A methionine in a loop, flanked by hydrophobic and charged side chains, marks the binding site on the target, a nucleotidase from Candidatus Melainabacteria. The binder is a helical minibinder of 82 residues. All structures and binding outcomes here are computed, and none comes from a measurement.

Target sequence: MVNRKFGVDIGGVLIGRENDGTDTSFFGPNYLLTTQVPQAFESIKKLREADFDVYLVSKCGASTEKKTLDWLEHHNFYDLTNVDRNRVRFCRQRAEKAGICDEIGVTHFIDDRLEVLSYLVNVEHLFLINADAKEVRRYQHFLPKVNMVRTWPEVLDLALAALVS

Starting binder: MSILEELREDARAFRQRIAQLEAKLARTEAELRRALAAGNPPSASSDSTIIRRLRNFIDVLSELLAEIEEEIREEERRQRRQ

Folding the sequences together gives this model.
Amino acid sequence: MVNRKFGVDIGGVLIGRENDGTDTSFFGPNYLLTTQVPQAFESIKKLREADFDVYLVSKCGASTEKKTLDWLEHHNFYDLTNVDRNRVRFCRQRAEKAGICDEIGVTHFIDDRLEVLSYLVNVEHLFLINADAKEVRRYQHFLPKVNMVRTWPEVLDLALAALVS
Amino acid sequence: MSILEELREDARAFRQRIAQLEAKLARTEAELRRALAAGNPPSASSDSTIIRRLRNFIDVLSELLAEIEEEIREEERRQRRQ
């Protein structure tokens, strides 16, 4: 039986961390203008089309939670990806993501933090996107357990390749 | 430890890891060739997935190494101007 539930971190994975001199930082007043990580919506739509159940799982405070929900609606995330609104989960501590993933039965998870992925001991397929050099060196012991990628199409390629068996 | 020494140590660590992954990639590519020659589709499918993962791994680490190496060159230029 194939159980395909894909958990997606939000900051730096779905919502971009653009800082190219524009005033579109997600932590500034123009947060609705912050763009998605390239090809994230398109790739999530393709996961949905391949019968993955997709959840968003984010660690943040109440203010950021509100901004995140506003951003998702503003960018038509749910319509463009076919992810249900009831698939969004928030927590306050990084370790709580593991509990959320265990309750849902998440099989795949993508995050930009290697430390965070190290807590997800029951998730079969881990993806580390846009990794930071200092963090990779610091948490290097966990690298064999993750798939390092730079782009959403690479994630999609790896996740879909496992379906052909 | 100076800034330059830390950067050089980081670069050495990344080069070592990349070399380890490249060796594993070469071994897995050889396994894939043998699996295809023997007509073993499950083994060939498994090897192909591992190869894809290793290539992504090496690509990401190589880009991070290139960033560190540019920082080294910038610091060397800065120290020479002083």

Residues numbered above 130 belong to the target, and all others named here belong to the binder. The methionine is M148. At the start, the binder's second helix lays F57, V60 and L61 against it, while the first helix reaches V136 and R137. Each candidate is built on the baseline, the best design so far, and compared with it.

## Candidate 1

Problem: What happens with F14->Y on the first helix and R52->W, N56->W and F57->M on the second?

Solution: The candidate is predicted to bind worse, and the baseline stays. Originally F14 rests against V136, R52 against L158, and F57 against L143 and M148, while N56 only grazes the target. The variant cannot be placed reliably, so its contacts are unknown. The tryptophans may crowd the interface, but no single mutation can be blamed.

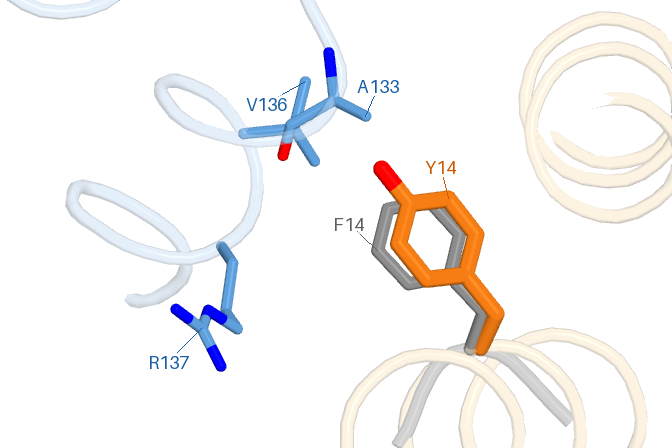
F14->Y laid onto the baseline pose near A133, V136 and R137, with the old side chain gray, the new one orange and target residues blue. Each close-up shows one of several predicted models, with close polar atoms joined by dashes; only those that persist from model to model count as bonds in the text.

## Candidate 2

Problem: How do R53->K and L61->N, both on the second helix, affect binding?

Solution: Predicted affinity decreases, so neither is kept. In the baseline, R53 hydrogen-bonds to N147 and L61 touches M148. The new pose is uncertain. Lysine may not reproduce the arginine's bond, and a polar asparagine may be a poor neighbor for methionine.

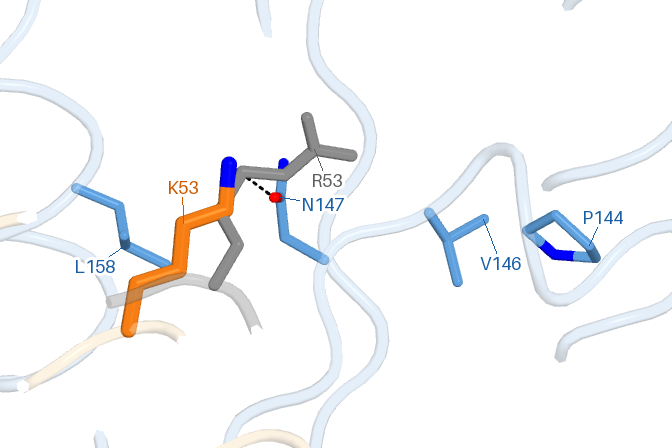
R53->K beside P144, V146, N147 and L158.

## Candidate 3

Problem: What follows from combining D10->E, F14->L, S45->P and L64->M?

Solution: The calculation strongly disfavors the set, which is dropped. D10 normally forms a salt bridge with R137, F14 and L64 share V136, and S45 skims V164. No dependable pose emerges. Reshaping both partners of V136 could be costly, as could proline in a helix, but these effects cannot be separated.

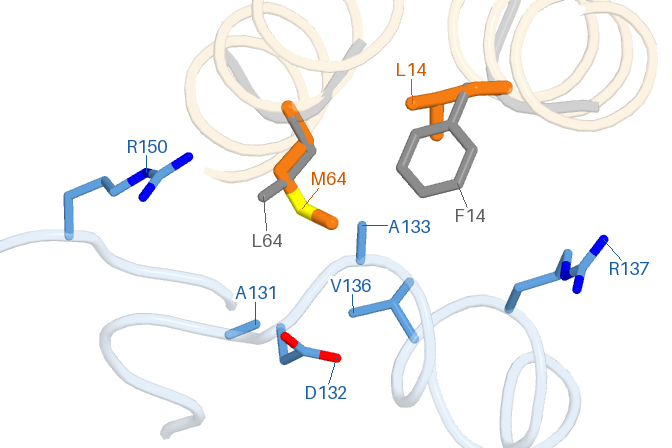
L64->M and F14->L laid onto the baseline pose near A133, V136 and R137.

## Candidate 4

Problem: What does L64->V do on its own?

Solution: The modelled interaction gets weaker, and leucine stays. L64 lies against A133 and V136 on a target helix. Although the variant's placement is uncertain, a plausible reading is that valine is too short to cover this patch. Its branching near the backbone also suits a helix less well.

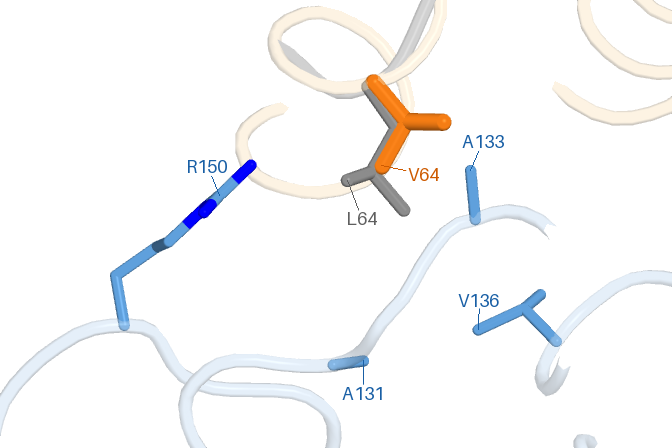
L64->V laid onto the baseline pose near A131, A133 and V136.

## Candidate 5

Problem: How does the binder fare with R53->H?

Solution: The predicted gain is large, and this becomes the baseline. Arginine offers a hydrogen bond to N147. Histidine keeps that bond, adds one to E154, and nestles against N147 and L158. A compact ring with polar nitrogens seems well suited to this partly polar, partly hydrophobic spot.

The whole pose also shifts, which may contribute. D10 leaves R137 and hydrogen-bonds to Q140, F14 meets Q140, R17 reaches P144, and F57 loses L143.

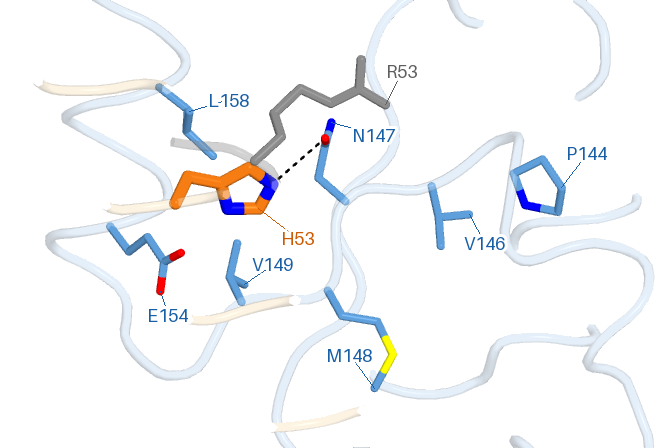
R53->H among N147, V149, E154 and L158.

## Candidate 6

Problem: What is the effect of A13->M, R17->W, L61->Q and E71->D together?

Solution: Predicted affinity falls sharply, and the baseline holds. Beforehand, A13 brushes Q140, R17 leans on P144, L61 lightly touches L143 and M148, and E71 pairs with R137. The variant has no trustworthy pose. Added bulk on the first helix or a polar group at 61 could be responsible.

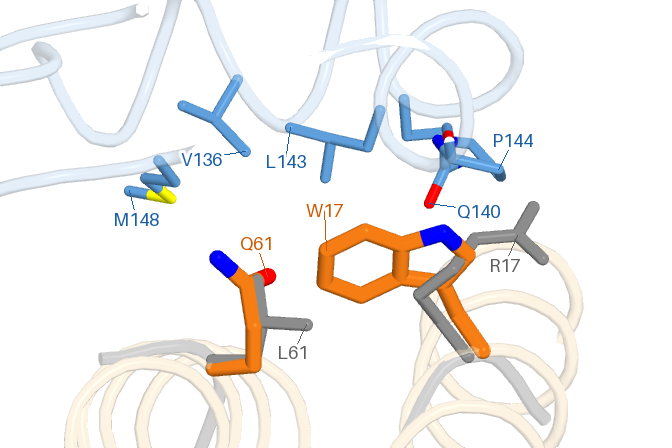
R17->W and L61->Q near Q140, L143, P144 and M148.

## Candidate 7

Problem: What comes of L64->F?

Solution: It is predicted to bind better and is carried forward. Phenylalanine retains leucine's contacts with A133 and V136 and extends to M148, while D10 regains its salt bridge with R137. The broad ring appears to span the hydrophobic surface between the target's helix and loop. Together with the valine result, this suggests that reach matters here.

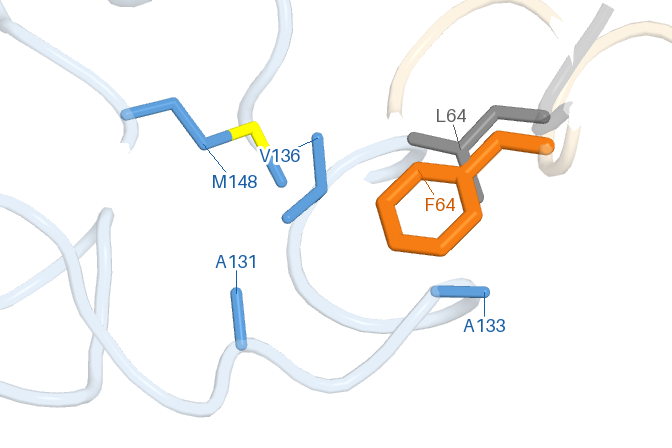
L64->F beside A131, A133, V136 and M148.

## Candidate 8

Problem: Early in the second helix, what do S46->V and I50->Y do?

Solution: The calculation favors the pair, and both join the baseline. Serine only skims A161 and V164, whereas valine sits firmly against them. Isoleucine has no lasting target contact, whereas tyrosine reaches L158 and A161. Covering more of this hydrophobic target helix probably explains the gain, though each mutation's share is unknown.

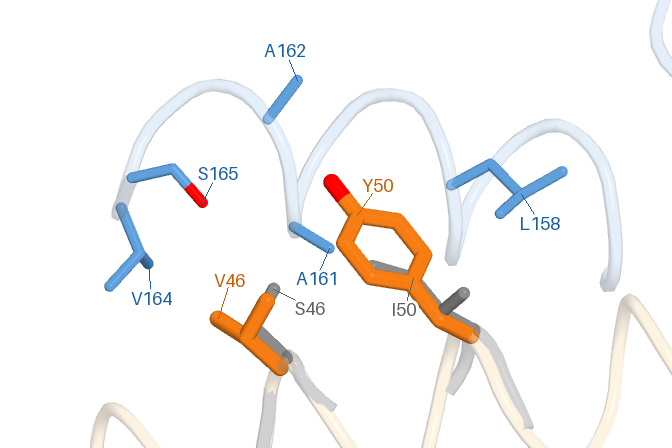
S46->V and I50->Y facing L158, A161 and V164.

## Candidate 9

Problem: How does the interface respond to A13->G, R17->Y, V60->L and E71->D?

Solution: The modelled interaction gets stronger, and all four are kept. Y17 adds L143 to the P144 contact that arginine makes, and L60 adds V149 to valine's M148 and R150. G13, like alanine, hardly meets Q140. The shorter D71 gives up the salt bridge with R137. The wider hydrophobic coverage may outweigh that loss, but no mutation is tested alone.

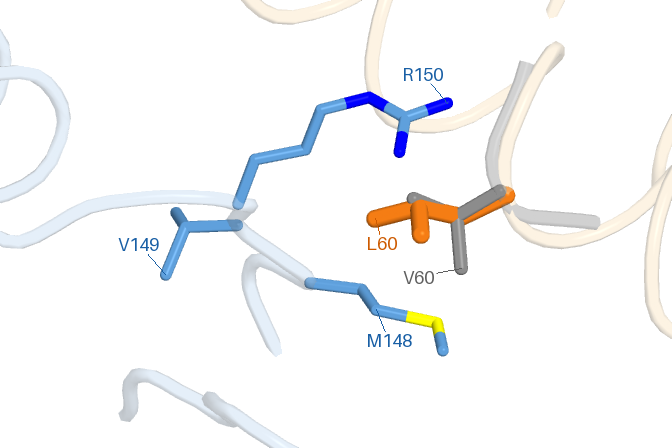
V60->L beside M148, V149 and R150.

## Candidate 10

Problem: What happens when L60->T puts a small polar side chain against that loop?

Solution: Predicted affinity is essentially unchanged, so leucine remains. Threonine still touches M148 but trades close contact with V149 and R150 for a hydrogen bond to R150. Elsewhere, N56 draws back from E154 and L61 from L143. The new bond may offset these losses.

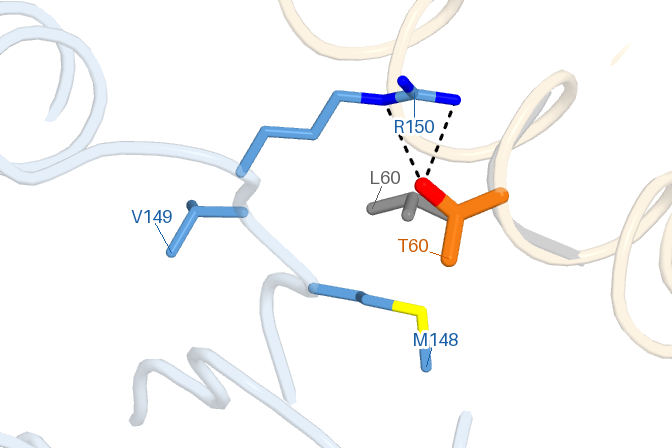
L60->T beside M148, V149 and R150.

## Candidate 11

Problem: What is the result of pairing H53->I with F64->W?

Solution: A large predicted loss rules out the pair. Isoleucine touches E154 and L158 but lacks histidine's hydrogen bonds and its contact with N147. Tryptophan keeps phenylalanine's partners and adds A131. Meanwhile T49 loses L158 and A161, and N56 loosens from E154. The lost contacts cluster around 53, which points toward the isoleucine, although the bulkier tryptophan could also be displacing the helix.

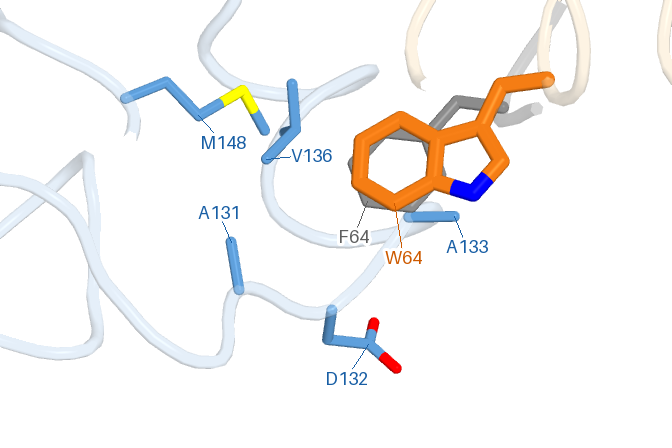
F64->W near A131, A133, V136 and M148.

## Candidate 12

Problem: Does the charge reversal E76->K, late in the second helix, matter?

Solution: The calculation shows no real preference, and glutamate stays. Neither side chain makes a persistent contact with the target, which likely explains why the charge makes so little difference.

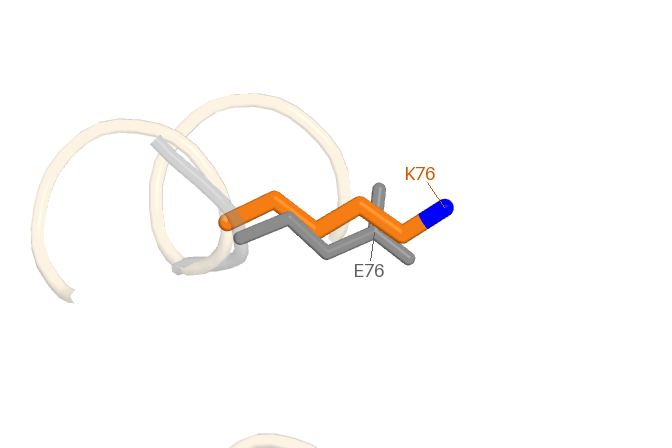
E76->K, with no target residue close enough to be drawn.

## Candidate 13

Problem: Where do V46->A, T49->I, H53->R and E63->R leave the design?

Solution: It is predicted to bind much worse, and the mutations are discarded. In the baseline, V46 covers A161 and V164, T49 meets D157, L158 and A161, H53 bonds to N147 and E154, and E63 pairs with R150. The new arrangement is unresolved. Returning to arginine at 53 undoes an earlier predicted gain, and arginine at 63 may repel R150.

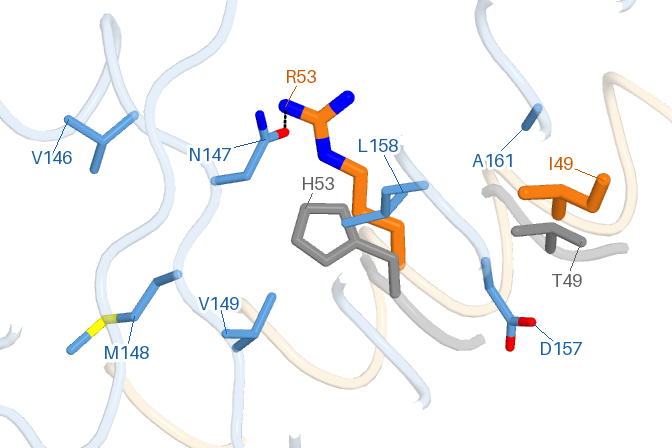
H53->R and T49->I near N147, D157, L158 and A161.

## Candidate 14

Problem: With R150 nearby, what does L60->D do?

Solution: The modelled interaction gets much weaker, so leucine stays. Aspartate forms a salt bridge with R150 and still touches M148, but gives up leucine's snug contact with V149 and R150. Farther along, V46 loses V164, and T49 loses L158 and A161. Since neutral threonine is tolerated, the likely cost is stripping water from a charge beside M148, which the salt bridge does not repay.

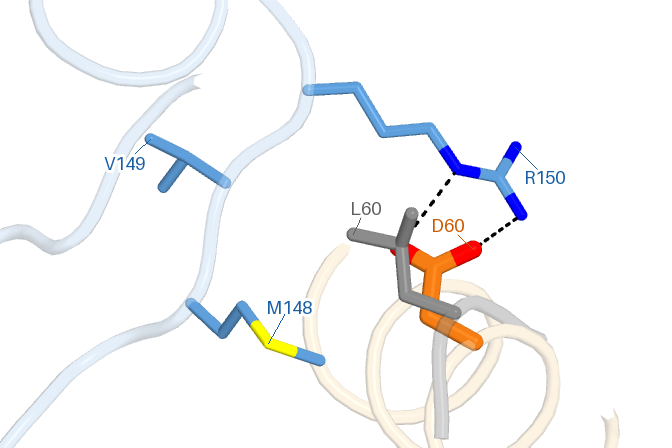
L60->D beside M148, V149 and R150.

## Candidate 15

Problem: How do D59->E and I68->G act in combination?

Solution: Predicted affinity holds about level, and neither is adopted. The longer glutamate turns a glancing contact with R150 into a salt bridge, while glycine all but loses isoleucine's contact with R137. D10 loses its salt bridge with R137 and its earlier hydrogen bond to Q140. Backbone hydrogen bonds now link Q140 with D10 and F14, and F64 reaches A131. These changes seem to cancel.

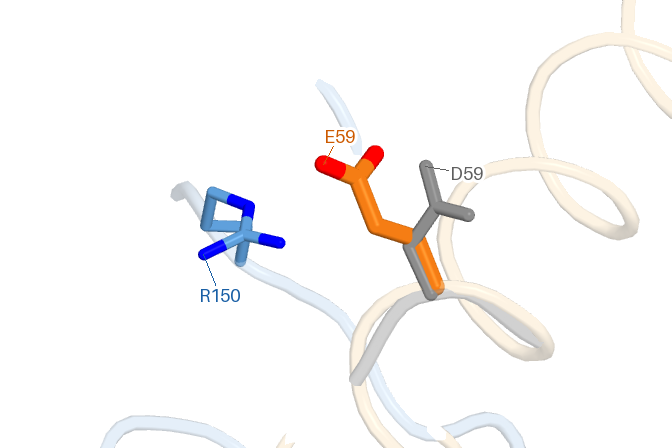
D59->E beside R150.

## Candidate 16

Problem: What does the set Y17->M, N56->I, F57->L and E63->Y produce?

Solution: The calculation heavily disfavors it, leaving the baseline intact. M17 retains L143 and P144. I56 touches R150 and E154 but cannot make asparagine's hydrogen bond to E154. L57 keeps M148 and loses L143, and Y63 has no stable contact to replace the salt bridge with R150. H53 also loses N147, and T49 loses L158. The eroded polar network is a plausible cause.

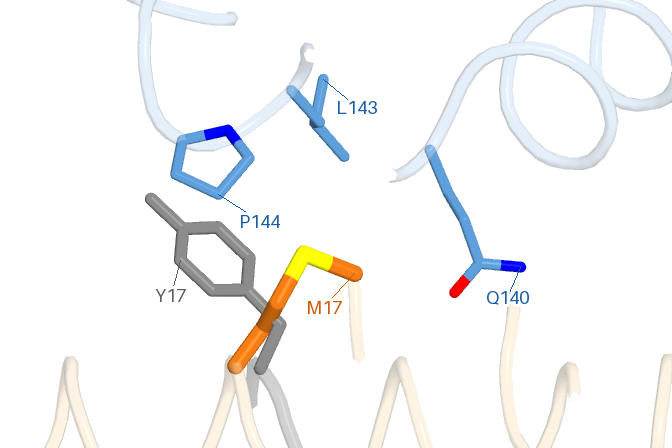
Y17->M near Q140, L143 and P144.

## Candidate 17

Problem: What happens with H53->F alongside F57->L?

Solution: The pair is predicted to bind about as well as the baseline, which is retained. F53 makes no hydrogen bonds but fits against N147, V149 and L158. L57 again holds M148 without L143. V46 loses A161, and Y50 loses L158 and A161. Histidine's bonds therefore appear dispensable here, perhaps because another flat ring fills the space. The result also suggests that F57->L alone does not explain the previous candidate's loss.

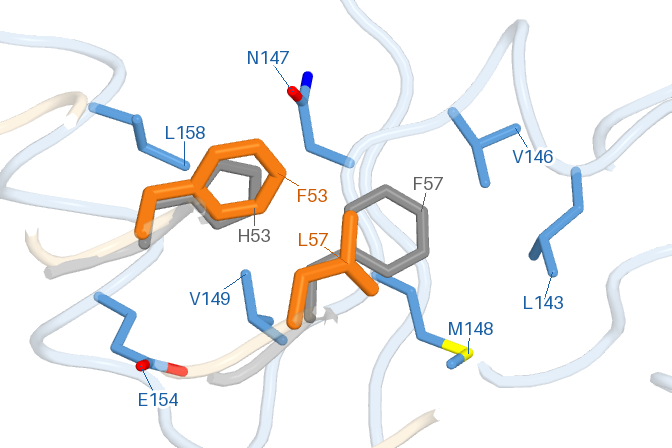
H53->F and F57->L near L143, N147, M148, V149 and L158.

## Candidate 18

Problem: What is the effect of Y50->W with E67->K?

Solution: The modelled interaction is about as strong as before, and the baseline stands. Tryptophan keeps L158 and exchanges tyrosine's A161 contact for N147, apparently an even trade. Position 67 only grazes A133 with either charge.

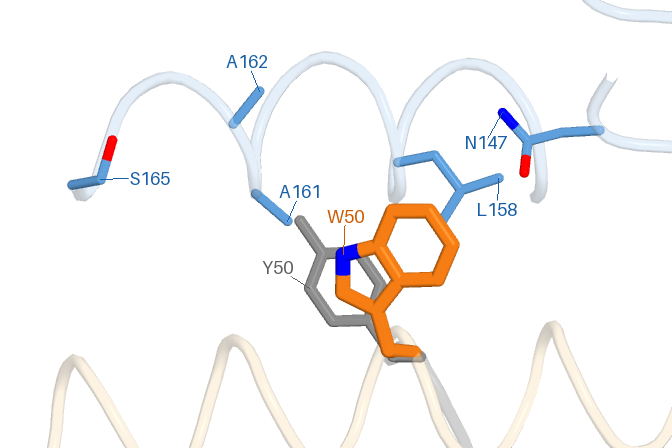
Y50->W near N147, L158 and A161.

## What the target wants

The best design is candidate 9, which carries A13->G, R17->Y, S46->V, I50->Y, R53->H, V60->L, L64->F and E71->D. It is predicted to bind far better than the start, and its interface is modelled with confidence.

Final binder: MSILEELREDARGFRQYIAQLEAKLARTEAELRRALAAGNPPSASVDSTYIRHLRNFIDLLSEFLAEIEEDIREEERRQRRQ

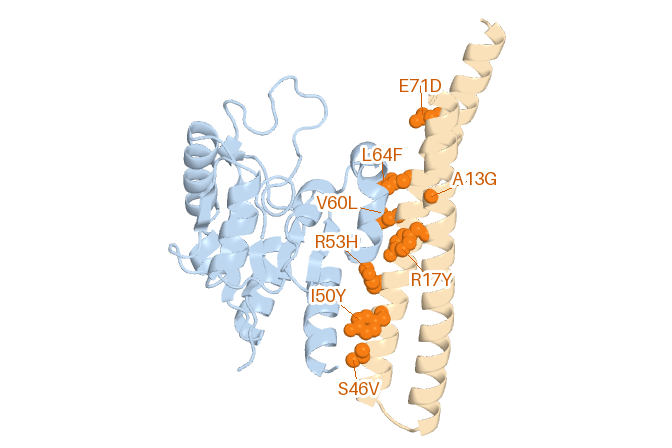
The final complex, with the target pale blue, the binder pale orange and side chains that differ from the start as orange spheres.

The predictions favor a hydrophobic face around the target's M148, formed by the binder's F57, L60 and F64. Phenylalanine at 64 spans A133, V136 and M148 and is preferred to leucine, which is preferred to valine. Position 60 accepts leucine or neutral threonine. At 53 they favor a flat ring between N147 and L158: histidine gives the clearest single predicted gain, and phenylalanine is tolerated alongside L57.

The face extends through V46, T49 and Y50 on the target helix bearing L158, A161 and V164, and through F14, Y17 and L61 over V136, L143 and P144. The favored design also pairs the binder's D10 with R137, N56 with E154 and E63 with R150, though these polar contacts are never tested singly.

The predictions argue against valine at 64 and aspartate at 60, even with its salt bridge. More tentatively, they disfavor polar side chains at 61, non-ring side chains at 53, and removing the acid at 63. Reversing the charge at 67 or 76 offers no apparent predicted benefit.